Client: How can an antibody grip a mostly helical surface where small alanines and other nonpolar side chains lie among acidic and basic ones? The target is a C_GCAxxG_C_C family protein from Desulfovibrio.

Target sequence: MAKSKTVAESQADFGQRIVCAQQVFAHFADRLGIAPDVAMRTASCFGSGLGRADVCGCVTGALMVLGLAHGHGGACSRAEQRSLYARRDAFTAAFAEAHNGLLCREILGYDLTVPEQRALIVEKGLFASVCAPLVCAACDMLEGLL

Starting antibody Fv: VH: EVQLVESGGGLVQPGGSLRLSCAASGFTISKKAMSWVRQAPGKGLEWVSVISSDGSTYYADSVKGRFTISRHNSKNTLYLQMNSLRAEDTAVYYCARDLIVDIVWGQGTTVTVSS VL: DIVMTQSPSFLSASVGDRVTITCRASQGIRFWFAWYQQKPGKAPKLLIYAKSFLASGVPSRFSGSGSGTEFTLTISSLQPEDFATYYCQQQHFREGFTFGQGTKLEIK

The predicted pose of the binder on its target:
Amino acid sequence: MAKSKTVAESQADFGQRIVCAQQVFAHFADRLGIAPDVAMRTASCFGSGLGRADVCGCVTGALMVLGLAHGHGGACSRAEQRSLYARRDAFTAAFAEAHNGLLCREILGYDLTVPEQRALIVEKGLFASVCAPLVCAACDMLEGLL
Amino acid sequence: EVQLVESGGGLVQPGGSLRLSCAASGFTISKKAMSWVRQAPGKGLEWVSVISSDGSTYYADSVKGRFTISRHNSKNTLYLQMNSLRAEDTAVYYCARDLIVDIVWGQGTTVTVSS
Amino acid sequence: DIVMTQSPSFLSASVGDRVTITCRASQGIRFWFAWYQQKPGKAPKLLIYAKSFLASGVPSRFSGSGSGTEFTLTISSLQPEDFATYYCQQQHFREGFTFGQGTKLEIK
């Protein structure tokens, strides 16, 4: 059986400033034939919801995984693209339903680009208590879409 | 046009072995998750085994240790090696492409385990 | 193992009726849940994936809903071609890919 991403592992990663997208993409890197260093570097700019409290890094990291597993390295037919997008849409719908949205600010309930709200996120420990379980949930969801 | 064609079913005695094949066309078998699902006469569907696109394999408890799922990428063919067969393994065996989205099924091959 | 229990096991209905089939899981379903249709002598056909998404080519009279342990398939206005057996399925690599026992929908 494939190894699960644990909440403790994700919390440790956040302590090393390894963002949601890096954690999700790297978790599947070896299985999908990509060097972990390449996965980590590729996903590294997607922290803090694109730096705008926008799309969650768990979502962008997951879409990188789906692209690597089922995507197209060149031209594709409409049917192939539609099949890939059905996987994307299934993931994003299930994620949004389970977590009150796709956006960092929706999920955390605070906008980390506003200094006062970021201070509350840190004070309440929300990266560890909300984001780490989110990484694990995203990894579990992806197992069914590979 | 995507197609899956199962073969290798037949009559076999309890304790015997059989290998099922599923020939795939219209897609590359190594790029999709593949599965075996069976249906005993007059009964519902029962999943048997899955092979993920990355090659990881999974089995239902009822067949674990007795059945082996595999694929031959250059032949674009999925296999199910069934050992230590029991009467309760009697079923139509379907192969299927994918797990959640865009699932395509074969027509099935019949396995009968009887003395 | 997760046990999936459908109700009713048999349903008799007329063309034009609204039909609801329920599937109950022995524990909470994580993310992936599907409904299938199977006609006699044929392989199953996917109707609903990811709880509520219509599979390609499936008419809009089919809909899926539910969460946790209870899920429903609804056919809003039954058509002659809808008489079949319907199966629910939960999908999880660690919990297994288990089907409900099936619901036979017969024409009255």

Consultant: It has to cover the nonpolar patches without burying charges unpartnered. All structures here are models, and every effect on binding is a prediction drawn from them, not a measurement. Numbering runs sequentially along each chain.

At the start, heavy-chain I100 and light-chain W32 cover the area around target L145. Salt bridges join heavy-chain D54 to target R31, heavy-chain D98 to target R87, and light-chain R30 and R94 to target D140. Each trial is compared with the template, the best design up to that point.

Client: What does heavy-chain D54L + light-chain Y49N do?

Consultant: It is predicted to weaken binding greatly. Leucine cannot form the salt bridge that D54, in CDR-H2, makes with target R31, and asparagine lacks the ring that framework Y49 rests on target A90. Either loss could matter, but the variant has no reliable pose to inspect. The starting design remains the template.

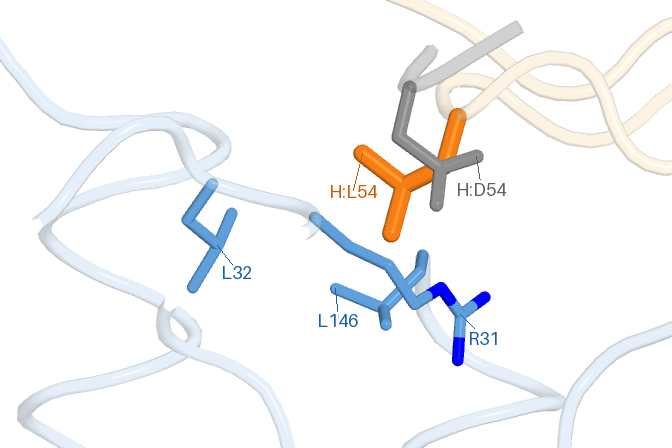
Heavy-chain D54L near target R31, L32 and L146, with the old side chain gray, the new one orange and target residues blue. Here and below, any dashes link polar atoms that lie close in one sampled model; a bond that most other predictions lack is treated as absent in the text.

Client: How about heavy-chain S53G + D98Y?

Consultant: The predicted effect is positive, and this becomes the template. In CDR-H2, position 53 goes from grazing target L146 to grazing R31 and E143. In CDR-H3, Y98 gives up the salt bridge to target R87 and finds no lasting contact.

The gains lie elsewhere: heavy-chain K31 makes a backbone hydrogen bond to target R31, and heavy-chain L99 settles against target R87, which no longer has heavy-chain K32's positive charge nearby. These may outweigh the costs, as heavy-chain D102 loses its hydrogen bond to target S83 and heavy-chain D54 slips off target R31 toward the like-charged E143.

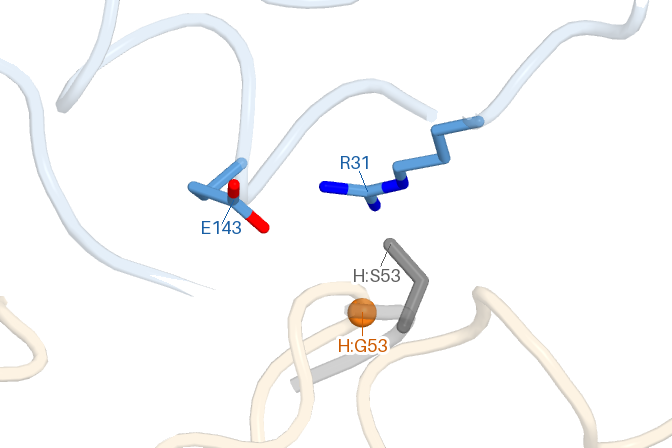
Heavy-chain S53G near target R31 and E143, with the old binder overlaid on the new pose.

Client: And light-chain A50Q + F93H?

Consultant: That is expected to hurt badly, so the template stays. A50, in CDR-L2, just reaches target A90, while F93, in CDR-L3, lies against target E143. Glutamine may be too bulky, or histidine too polar, but no trustworthy pose emerges to tell us.

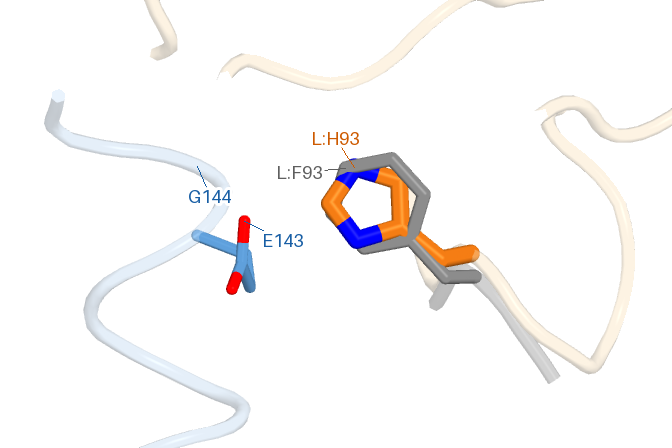
Light-chain F93H near target E143 and G144.

Client: What follows from heavy-chain S52A + V101S?

Consultant: A large negative effect is predicted, and both are dropped. Position 52, in CDR-H2, loses its faint contact with target E143. V101, in CDR-H3, sits against target A86 and R87, whereas serine only brushes R87, and heavy-chain L99 comes off that arginine too. An arginine's stem offers nonpolar surface, which serine probably covers poorly.

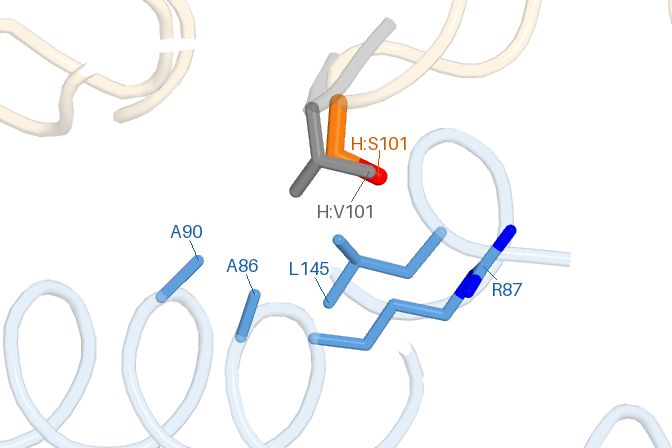
Heavy-chain V101S near target A86, R87, A90 and L145.

Client: What about heavy-chain S56H + I100L?

Consultant: The pair is predicted to weaken binding sharply and is not kept. S56, in CDR-H2, hardly meets target A2. I100, in CDR-H3, nestles against target G144 and L145, with a hydrogen bond between its backbone and that of G144. Leucine branches differently and might disturb that fit, though without a dependable pose the histidine is also suspect.

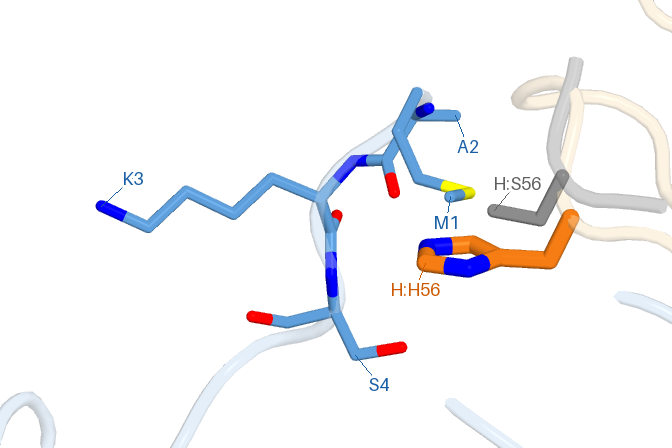
Heavy-chain S56H near target M1, A2, K3 and S4.

Client: How does heavy-chain D54F + L99I fare?

Consultant: It is expected to help, and both replacements enter the template. Phenylalanine removes the negative charge near target E143 and spreads over target A2, H27, F28 and R31. In CDR-H3, position 99 shifts from target R87 and L145 to L145 and L146, and heavy-chain S52 now presses on target E143. Less repulsion and better nonpolar packing are both plausible reasons.

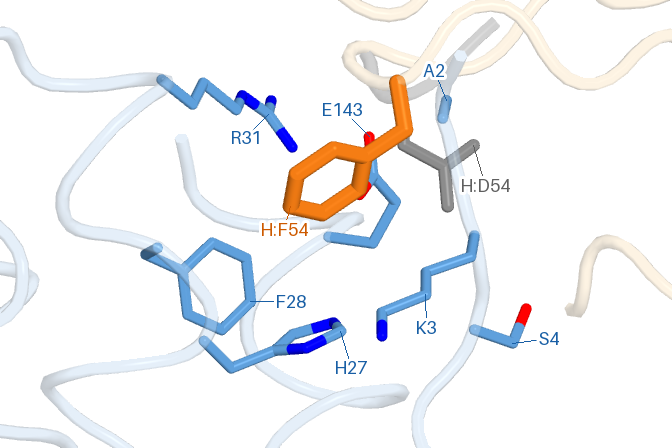
Heavy-chain D54F among target A2, K3, S4, H27, F28, R31 and E143.

Client: What of heavy-chain F54W + light-chain F31V?

Consultant: Here the predicted effect is negative, leaving the template unchanged. Tryptophan keeps the phenylalanine's partners and adds target E143, and heavy-chain K31 bonds to the backbone of target R31. But light-chain F31, in CDR-L1, spans target A94, A98, H99 and M141, and valine reaches only M141. Light-chain R30 also loses its salt bridge to target D140. The light-chain losses look the likelier cause.

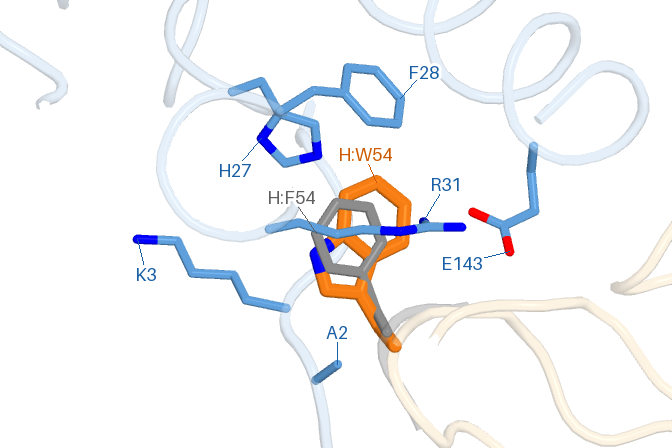
Heavy-chain F54W among target A2, K3, H27, F28, R31 and E143.

Client: And heavy-chain F54L + light-chain F53Y?

Consultant: This is expected to hurt considerably and is set aside. Leucine touches target R31 and E143 but leaves A2, H27 and F28, while heavy-chain S52 parts from target E143. In CDR-L2, tyrosine keeps target D89 and A93 and hydrogen-bonds to the D89 backbone, but loses A90. The new bond apparently cannot repay the lost packing.

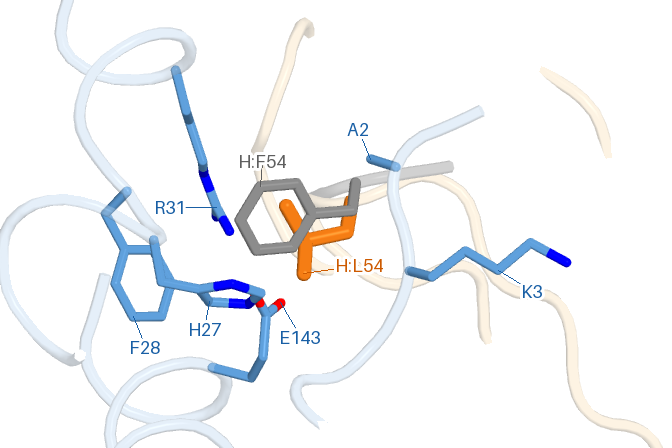
Heavy-chain F54L near target A2, K3, H27, F28, R31 and E143.

Client: What is the effect of heavy-chain V101I + light-chain Y49H?

Consultant: They are predicted to weaken binding, so neither carries forward. Isoleucine meets target A86 and R87 just as valine does. Light-chain Y49 skims target A86 and A90, and histidine skims only A90. Such small contact changes do not explain the result.

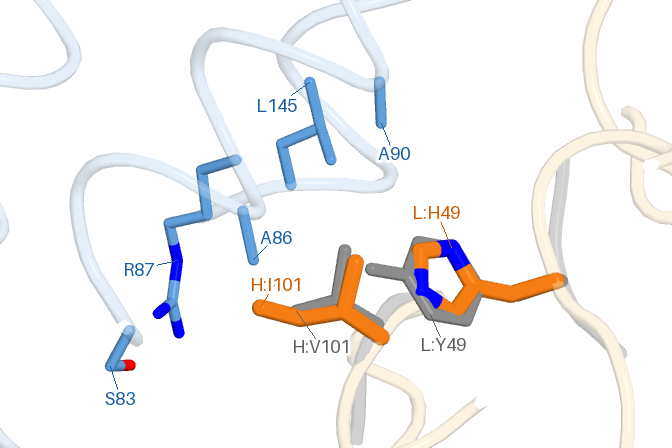
Heavy-chain V101I and light-chain Y49H near target S83, A86, R87, A90 and L145.

Client: How about heavy-chain S52R + G55M?

Consultant: The predicted effect is negative, and the template holds. Arginine keeps position 52 against target E143, adding a salt bridge to it and a hydrogen bond to target S4. Position 55, also in CDR-H2, stays clear of the target either way. Heavy-chain F54 gains target E143, and light-chain F93 gains target G144.

However, heavy-chain V101 leaves target A86, light-chain F31 leaves target A94, and the bridge from light-chain R30 to target D140 breaks. Local gains seem to come at the expense of the wider fit.

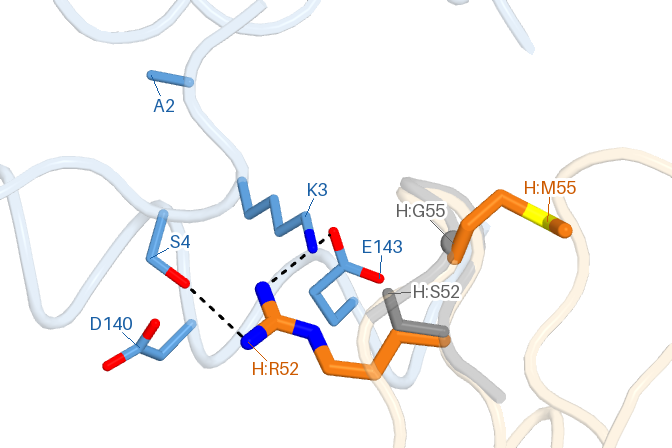
Heavy-chain S52R and G55M near target A2, K3, S4, D140 and E143.

Client: What does heavy-chain G53E + light-chain F31L do?

Consultant: It is expected to hurt a great deal and is discarded. G53 makes a backbone hydrogen bond to target E143; glutamate loses it and lies against E143 and L146, putting acid beside acid. Light-chain L31 touches target D140 and M141 but abandons A94, A98 and H99. Heavy-chain S52 and F54 lose target E143 and H27 respectively, and light-chain R30 loses its salt bridge. Both replacements could contribute.

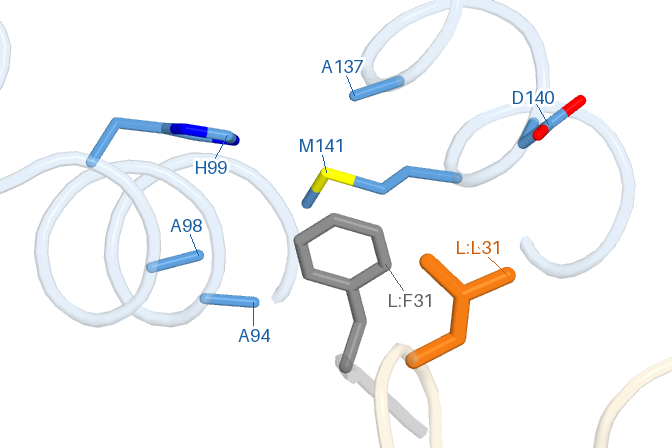
Light-chain F31L near target A94, A98, H99, A137, D140 and M141.

Client: And heavy-chain V101Y + light-chain Y49F?

Consultant: The predicted effect is strongly negative, so the template stands. Tyrosine may overfill valine's place against target A86 and R87, while phenylalanine removes a hydroxyl from a ring only lightly touching target A86 and A90. Crowding is a guess, since the pose is unresolved.

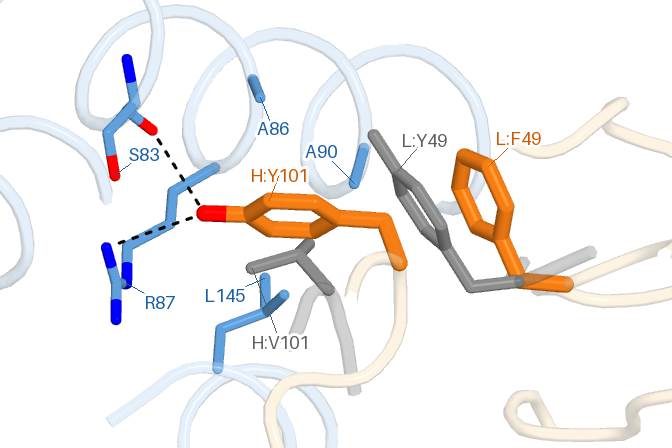
Heavy-chain V101Y and light-chain Y49F near target S83, A86, R87, A90 and L145.

Client: What about heavy-chain G53T + V101E?

Consultant: Together they are predicted to weaken binding markedly, and neither is retained. Threonine replaces glycine's backbone bond with hydrogen bonds and packing to target R31 and E143. Glutamate trades valine's packing on target A86 and R87 for a salt bridge to R87. Meanwhile, heavy-chain K31 and F54 stop packing on target R31, and heavy-chain S52 on target E143. Polar groups pay to shed water, so the new bonds may be worth less than the contacts they displace.

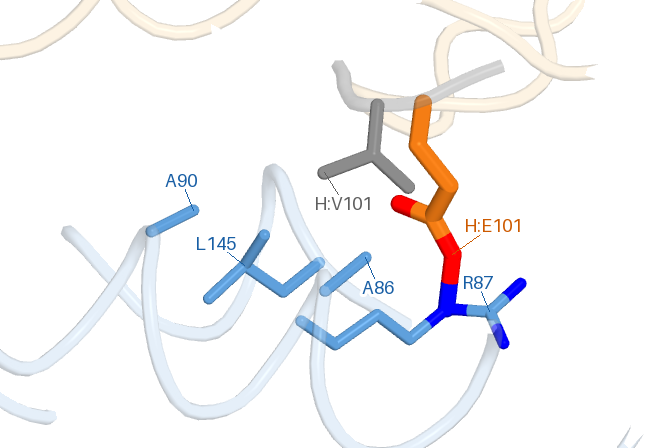
Heavy-chain V101E near target A86, R87, A90 and L145.

Client: How does heavy-chain F54D + light-chain F31Y fare?

Consultant: It is predicted to strengthen binding and becomes the template. Tyrosine keeps the ring against target A94, A98, H99 and M141 and adds a hydrogen bond to H99. Aspartate surrenders the packing on target A2, H27, F28 and R31 and again sits near the like-charged E143. Heavy-chain S52 and G53 lose their contacts with target E143, and light-chain R30 its bridge to target D140. Tyrosine is the more plausible source of the gain, though it is never tried alone.

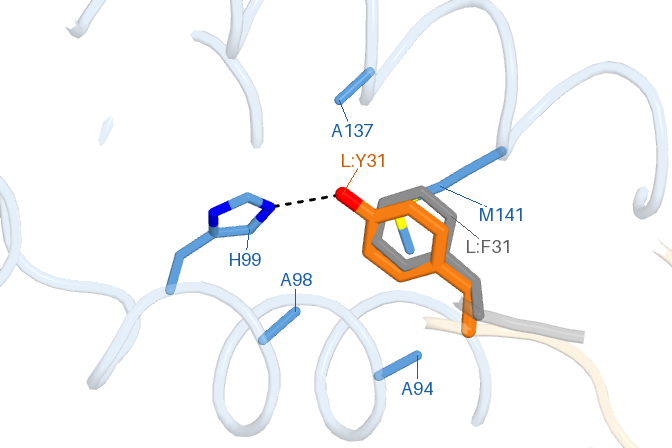
Light-chain F31Y among target A94, A98, H99, A137 and M141.

Client: Which design comes out best overall?

Consultant: This last template, predicted to bind far better than the start and modelled with a confident interface. It carries heavy-chain S53G + D98Y + L99I and light-chain F31Y, with heavy-chain D54 restored.

Final sequence: VH: EVQLVESGGGLVQPGGSLRLSCAASGFTISKKAMSWVRQAPGKGLEWVSVISGDGSTYYADSVKGRFTISRHNSKNTLYLQMNSLRAEDTAVYYCARYIIVDIVWGQGTTVTVSS VL: DIVMTQSPSFLSASVGDRVTITCRASQGIRYWFAWYQQKPGKAPKLLIYAKSFLASGVPSRFSGSGSGTEFTLTISSLQPEDFATYYCQQQHFREGFTFGQGTKLEIK

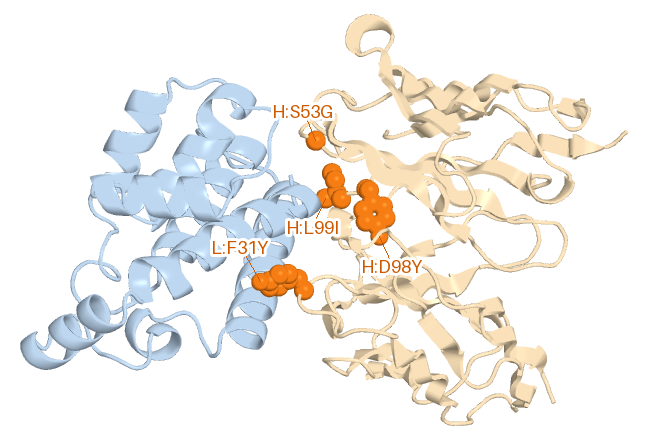
The final complex, with the target pale blue, the binder pale orange and side chains that differ from the start as orange spheres.

Client: So what does this target want from a binder?

Consultant: The predictions favor closely fitted nonpolar side chains, with the caveat that replacements always come in pairs. Heavy-chain I99, I100 and V101 supply branched aliphatic groups for target L145, L146, G144, A86 and R87. Light-chain W32 and F53 lay rings over the area around target A90, and light-chain F93 meets target E143. Light-chain position 31 favors an aromatic ring reaching target A98 and H99, with tyrosine able to bond to H99.

Polar support comes from heavy-chain K31 at target R31, and from salt bridges joining light-chain K51 to target E97 and light-chain R94 to target D140. Glycine is favored at heavy-chain 53, while heavy-chain 54 accommodates aspartate or phenylalanine.

The predictions discourage smaller aliphatic residues at light-chain 31, polar or bulkier ones at heavy-chain 101, and new salt bridges or hydrogen bonds that cost existing packing.